An arginine projects from a helix of the target, beside a β-strand that a binder can pair with. Its charged tip can form a salt bridge, while its long stem offers a surface for nonpolar side chains. The target is a methyltransferase domain-containing protein from Acidobacteriota, and the binder was an 80-residue miniprotein. All structures and binding effects here were computed, and none has been tested at the bench.

Target sequence: MREREKWDTRYQDSKEPFYGREPSAFLARSLPLLPERGRCLDLGGGQGRNAIFLARRGWEVVMVDAALAGVAHARAWAGAEKVRLRSVVADLQEGALAVPERSLDLVLMVNYHDRSTMTAAGNWLRPGGALLVEGFAQEQLGRSSGGPQDPALLFHPNQLLLLAHGLRVVWYEDRLITDDDNPRHRGAKWVVRLIARRTA

Starting binder: MKVIIVLENDGEFRIVLEVPEEDAEKYKKKLEDVAKKGKLKIVKSEERKGKDGKVILILDAKFTFDSEEDLMSALAEILK

Computed backbone of the complex, before any changes:
């Protein structure tokens, strides 16, 4: 509830998207490691930068976010771009989505942290499907580049690897970087990034 | 209160509210207000029993492109 209100207020207060109009640089660079297309679930998609990026490339995207203002922005943006975007307003901390097993080719969790969902996402993937996660480590606390200040929303060392057990990890980072591509998190930041594929 | 709103590309949508039974009439009225403000074509309206003294309210409807802004405004009132 409080996270919904916080993000809803942020999305309402600006005519420009909070994270800009470009996809996550990590997502964009990672396309060769993902399926070429298919069904994508974008969890915590916000104002739609990643969902729209994939929809333009022929993905069937369902975007989920708790903040109505973010979803409304994403829908208007999809309309302007003449791409299809299905959207769901829901707070996943209030309950799990009913996602059929083996139904998805991609699950995105970019700047969205929920351990139960990360554990469940592997079961939602078809063989060959991918989970892509991007967030911050505990070492991000107090850095001027920002990010969540609640330690429960930050990764401990190797935590994301353990949550992705049962999948084949094809990319993993847990390190300090500089990120010029994100106007909300400029400067040195400690990222945790993962791409994992379902093999069977 | 648990809220799920599914929004399709063609103006179809579903609202699912899980609320305490004592609040059911309050939220039914809120859904009626959404329908009115959003200028909706109602497809289905349903109430089911939930768990632990709760009820589940479901509205399936369709809005026109001209009414989407009014719909989003009305939905924002439910989420407050």
């Amino acid at each position: 509830m409080r996270e919904r209100e916080k993000w809803d207020t942020r999305y309402q207060d600006s005519k420009e998207p909070f994270y800009g109009r470009e996809p996550s640089a990590f997502l964009a660079r990672s396309l060769p490691l993902l399926p070429e297309r298919g069904r994508c679930l974008d969890l915590g998609g916000g104002q739609g930068r990643n969902a729209i990026f994939l929809a333009r490339r022929g993905w069937e995207v369902v975007m989920v976010d708790a903040a109505l203002a973010g979803v409304a922005h994403a829908r208007a943006w999809a309309g302007a771009e003449k791409v299809r975007l299905r959207s769901v307003v829901a707070d996943l901390q209030e309950g799990a989505l009913a996602v059929p097993e083996r139904s998805l080719d991609l699950v995105l969790m970019v700047n969205y942290h929920d351990r139960s969902t990360m554990t469940a996402a592997g079961n939602w993937l078809r063989p060959g499907g991918a989970l892509l996660v991007e967030g911050f480590a505990q070492e991000q606390l107090g850095r001027s580049s920002g990010g969540p200040q609640d330690p429960a929303l930050l990764f401990h060392p190797n935590q994301l690897l353990l949550l992705a057990h049962g999948l084949r990890v094809v990319w993993y980072e847990d390190r300090l970087i500089t990120d010029d591509d994100n106007p909300r998190h400029r400067g040195a930041k400690w990222v945790v990034r993962l791409i994992a594929r379902r093999t069977a | 209160m648990k809220v799920i709103i599914v929004l399709e590309n063609d103006g179809e949508f579903r609202i699912v509210l899980e609320v305490p039974e004592e609040d059911a009439e309050k939220y039914k009225k809120k859904l009626e207000d959404v329908a009115k403000k959003g200028k909706l074509k109602i497809v289905k309206s349903e109430e089911r029993k939930g768990k632990d003294g709760k009820v589940i309210l479901i509205l399936d409807a369709k809005f026109t492109f001209d009414s989407e802004e009014d719909l989003m405004s009305a939905l924002a009132e439910i989420l407050k």

That arginine is the target's R75. The binder began with its first strand paired against the target's S87 and V89, and its second helix lying across the target's L68, A72 and R75. Each round applied a set of changes to the current lead.

Round one combined M1R, L7K and E68K. The binder's M1 grazed the target's E94, L7 rested on the target's R75, and E68 formed a salt bridge with the same arginine. Relative to the starting design, the changes made a far poorer predicted binder, with no reliable pose. Placing lysines beside R75 probably turned attraction into repulsion.

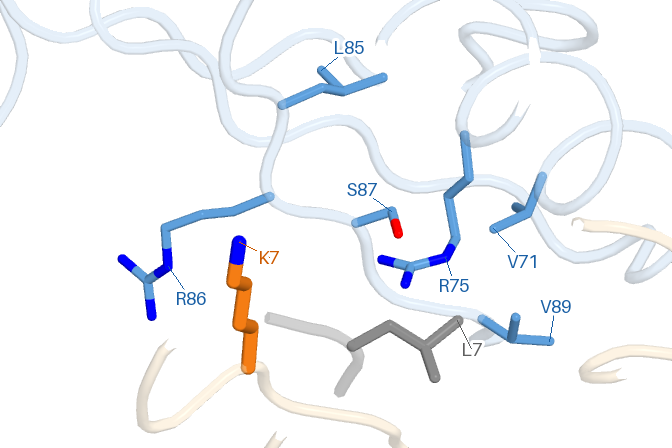
L7K overlaid on the earlier pose near the target's V71 and R75, with the old side chain gray, the new one orange and target residues blue. The close-ups each come from a single predicted structure, whose polar contacts are dashed; the text follows the consensus of the predictions, so the two can differ.

Next came V3Y, F63A and A76W, at positions that only brushed the target: V3 near its R4 and V89, F63 near its R75, and A76 near its L68. Predicted engagement waned. Y3 hydrogen-bonded to the target's R4 and W76 lay against its D8 and L68, so added contact did not explain the result. Removing the large F63 side chain may have weakened the binder's own packing.

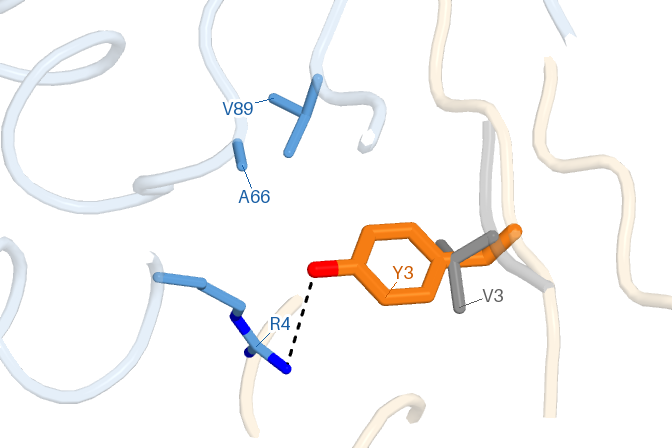
V3Y beside the target's R4, A66 and V89.

Round three tried K2R, L7F and M72F. K2 skimmed the target's E94 and G95, L7 leaned on its R75, and M72 covered its L68 and A72. With these changes, modeled binding went up, and the variant became the current lead. R2 settled against the target's E94 and G95 and hydrogen-bonded to the backbone of G95 and A96. F7 kept the strand pairing while spanning the target's V71 and R75, and F72 retained methionine's partners. Arginine's extra hydrogen-bond donors and phenylalanine's broad face could both have helped.

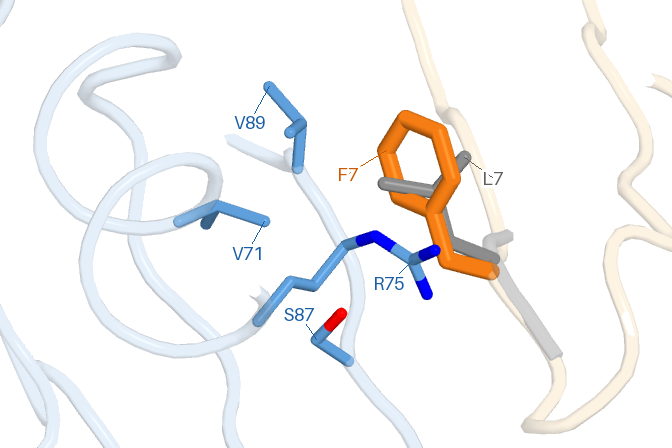
L7F with the target's V71, R75, S87 and V89.

Round four brought I4A, F63Y and L75Q. I4 lightly touched the target's strand and L97, F63 grazed its R75, and the binder's L75 sat on the target's L68. Bearing these substitutions, the binder was predicted to bind much less strongly, and no dependable pose emerged. Shrinking one nonpolar side chain and making another polar plausibly stripped away hydrophobic cover.

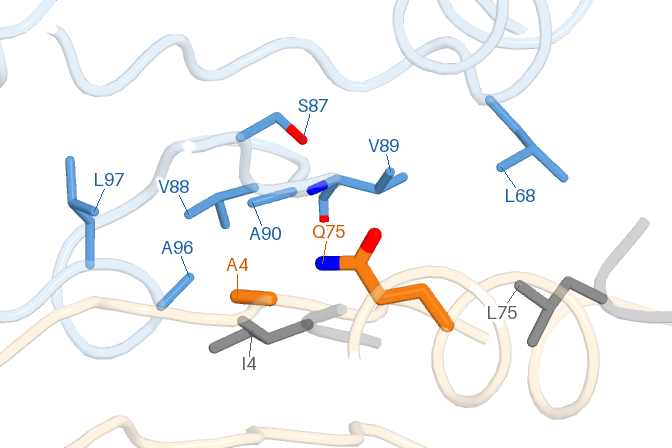
I4A and L75Q with the target's L68, A90 and L97.

R2S, L75F and L79H followed. R2 held the target's loop at E94 to A96, while L75 and L79 shared the target's L68. Against the current lead, this was a much poorer binder in the model, without a clear placement. Serine was probably too short to reach the loop, and the rings may have fitted badly around L68.

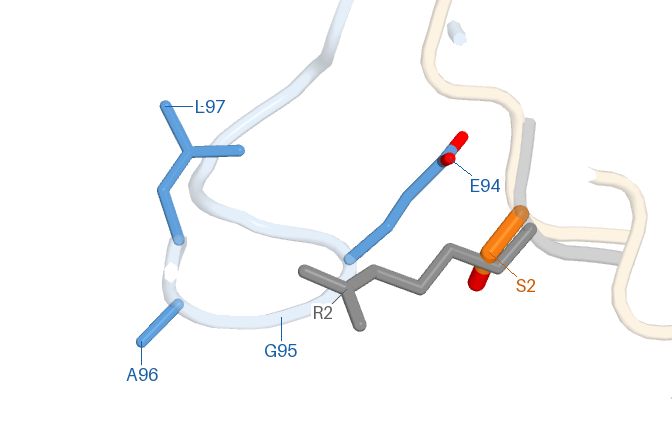
R2S overlaid on the earlier pose at the target's E94 to L97.

Round six paired F7W and N9E with K80L. F7 lay across the target's V71 and R75, N9 touched its R84 and the backbone of L85, and K80 had no lasting partner. Computed engagement fell sharply, leaving no trustworthy pose. Tryptophan may have been too bulky between the target's helix and strand, though the other changes could have contributed.

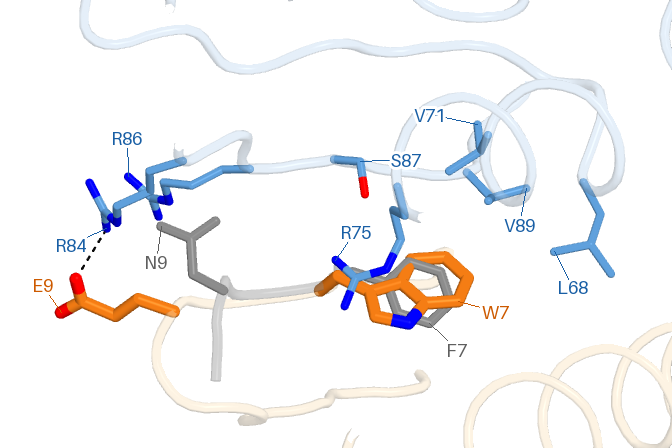
F7W and N9E near the target's V71, R75, R84 and R86.

Round seven tested R2P, F7L and A76L. R2 gripped the target's loop, F7 covered its V71 and R75, and A76 just reached its L68. Predicted binding went down steeply, and the model found no settled arrangement. Proline lacks both arginine's donors and a backbone NH, so it likely suited neither the target's loop nor the binder's strand.

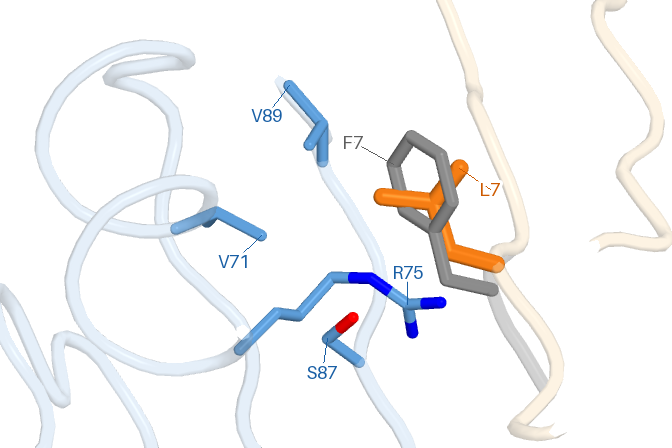
F7L beside the target's V71 and R75.

Round eight introduced V6F, S45T and L79Y. V6 rested on the target's V88, S45 made no steady contact, and L79 touched the target's L68. This variant was predicted to bind more strongly and took over as the current lead. F6 stayed on V88, T45 still had no partner, and Y79 turned to the target's R4. Elsewhere, the binder's F72 picked up the target's V71, and N9 traded its bond to the target's L85 backbone for contact with R86. Aromatic rings suit both valine and an arginine stem, so either new ring might account for the gain.

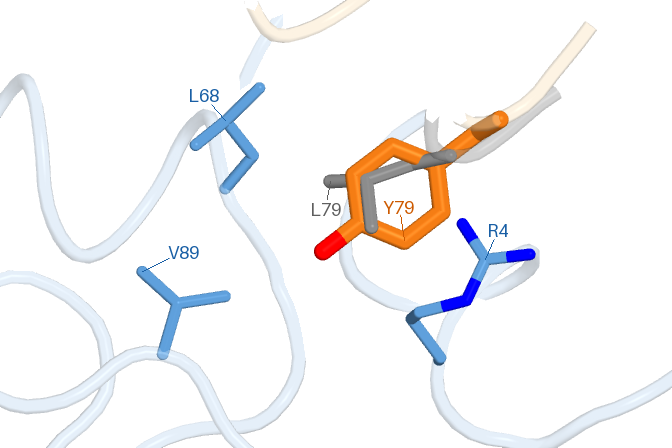
L79Y with the target's R4, L68 and V89.

Then came R2E, F6M and L75K, replacing the binder's contacts with the target's E94 loop, V88 and L68, respectively. Compared with the current lead, they made a far poorer predicted binder, with no credible pose. Glutamate would face a like charge at the target's E94, and lysine would bring a charge onto a hydrophobic patch.

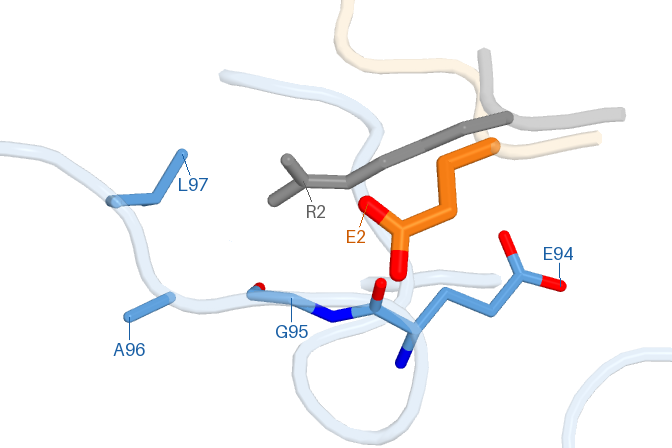
R2E overlaid on the earlier pose beside the target's E94 and G95.

Round ten combined R2P, F7W and Y79W. R2 bonded to the target's loop, F7 spanned its V71 and R75, and Y79 leaned on its R4. Modeled engagement waned greatly. P2 merely brushed the target's V89, and neither tryptophan kept a steady contact. The binder slid so that I4 replaced I5 as the backbone partner of V89, suggesting that the original strand alignment could not accommodate this set.

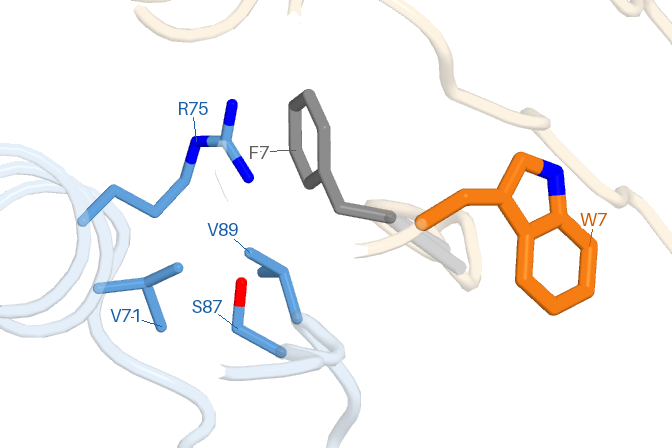
F7W with the target's V71, R75, S87 and V89.

Round eleven made the conservative-looking changes I4M, F7L and E8D. I4 nestled against the target's A90 and L97, F7 against its V71 and R75, and E8 formed a salt bridge with its R86. Expected binding dropped a long way. M4 lost L97, L7 lost V71, and the shorter D8 touched R86 without the salt bridge. A new bridge from the binder's D10 to the target's R84 evidently did not compensate, suggesting that shape and reach mattered along this strand.

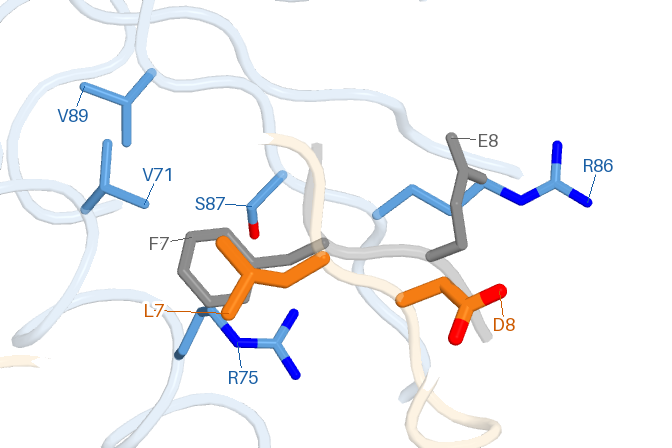
F7L and E8D near the target's V71, R75 and R86.

Round twelve applied E8K, E68F and Y79K. E8 and E68 were salt-bridged to the target's R86 and R75, and Y79 lay on its R4. So altered, the binder was predicted to bind far less strongly and could not be placed with confidence. Removing acids and adding lysines was probably a poor match for this arginine-rich surface.

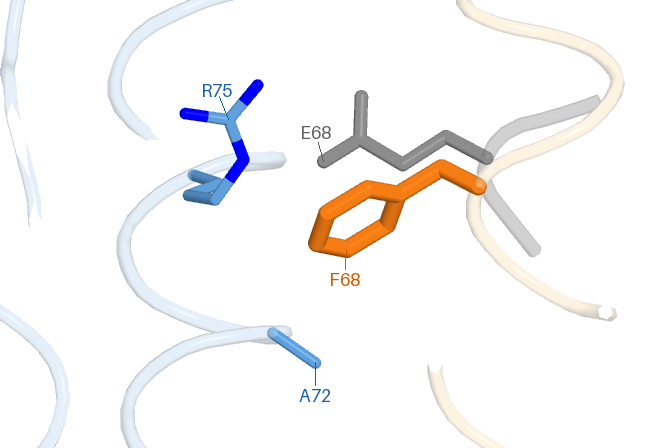
E68F overlaid on the earlier pose by the target's A72 and R75.

R2K, F7L and F63M came next. R2 reached the target's G95 and A96 backbone, F7 covered its V71 and R75, and F63 grazed R75. Relative to the current lead, the result was a poorer predicted binder. K2 touched only the target's E94, L7 kept R75 but lost V71, and M63 had no steady partner. This reversed part of round three, supporting the value of R2 and F7 without separating them.

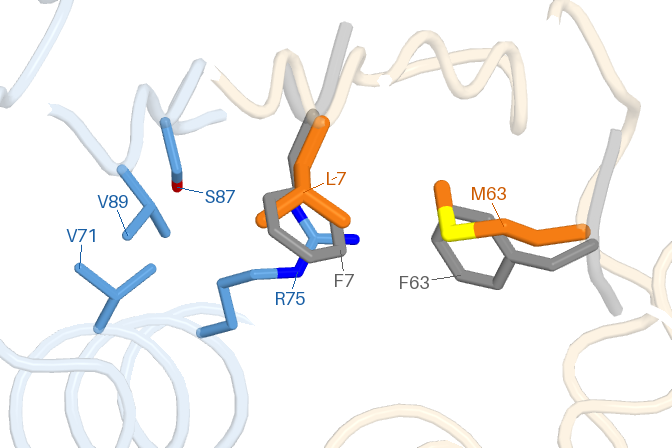
F7L and F63M with the target's V71, R75, S87 and V89.

Round fourteen tried F7S, E8A and E68M. F7 and E68 both met the target's R75, and E8 paired with its R86. Predicted engagement persisted almost unchanged, and the current lead stayed. The binder, however, moved to another site: S7 touched the target's W171, A8 paired with the backbone of its V170, and M68 met its R168. The tie therefore did not show that the original site tolerated these changes.

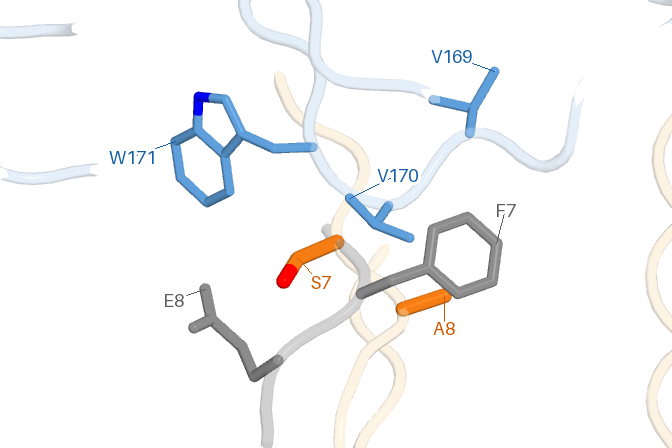
F7S and E8A by the target's V169, V170 and W171, with the old binder overlaid on the new pose.

Round fifteen used F7Q, L75W and Y79F. F7 sat on the target's V71 and R75, L75 on its L68, and Y79 on its R4. Computed binding went far down, with no convincing pose. Glutamine likely covered V71 poorly, and tryptophan may have crowded L68.

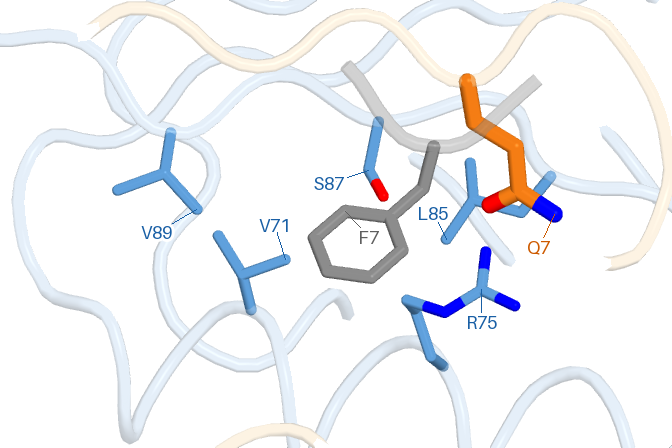
F7Q overlaid on the earlier pose near the target's V71 and R75.

Round sixteen brought I4W, E8W and F72K. I4 touched the target's A90 and L97, E8 bridged to its R86, and F72 spread over its L68, V71, A72 and R75. With these substitutions, the binder was expected to bind less strongly. W4 and W8 found new contacts, but the L97 packing and R86 salt bridge disappeared. K72 lost the target's V71 and R75, and the binder's R2 slipped off E94 and G95. The added bulk apparently could not replace those interactions.

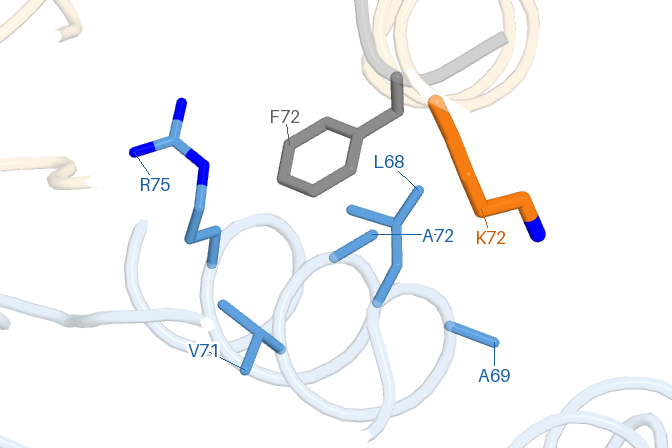
F72K against the target's L68, A69, V71, A72 and R75.

Round seventeen combined R2E, E68N and Y79L. R2 held the target's E94 loop, E68 its R75, and Y79 its R4. Against the current lead, these made a much poorer predicted binder, lacking any firm pose. An acid facing E94 and a neutral amide facing R75 probably spoiled the charge match at both ends of the site.

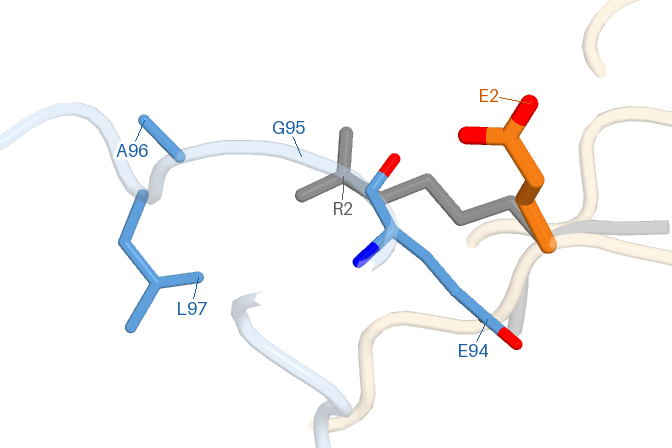
R2E overlaid on the earlier pose at the target's E94 to L97.

The best design was the one from round eight, carrying K2R, V6F, L7F, S45T, M72F and L79Y. It was predicted to bind better than the start, with a confidently modeled interface.

Final binder: MRVIIFFENDGEFRIVLEVPEEDAEKYKKKLEDVAKKGKLKIVKTEERKGKDGKVILILDAKFTFDSEEDLFSALAEIYK

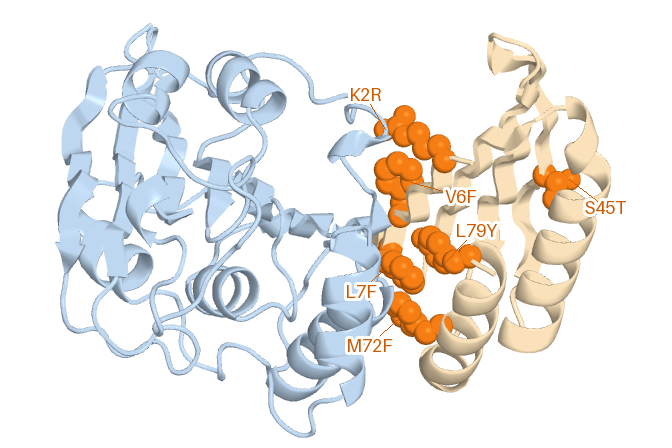
The final complex, with the target pale blue, the binder pale orange and the changed side chains as orange spheres.

Because the changes always came in groups, no single one earned sole credit. Taken together, the predictions favor a binder strand that pairs through positions 5 and 7 with the target's V89 and S87. Along it, they favor arginine at 2 for the target's E94 to A96 loop, isoleucine at 4 for A90 and L97, phenylalanine at 6 for V88, and phenylalanine at 7 for V71 and R75. On the binder's helix, they favor phenylalanine at 72 and leucine at 75 over the target's L68 patch, with tyrosine at 79 against its R4. Glutamates at binder positions 8 and 68 answer the target's R86 and R75.

At this site, the predictions argue against lysines facing the target's arginines, an acid or proline at binder position 2, polar side chains on the hydrophobic patch, and tryptophan at position 7, where phenylalanine appeared to be the best fit among those tried.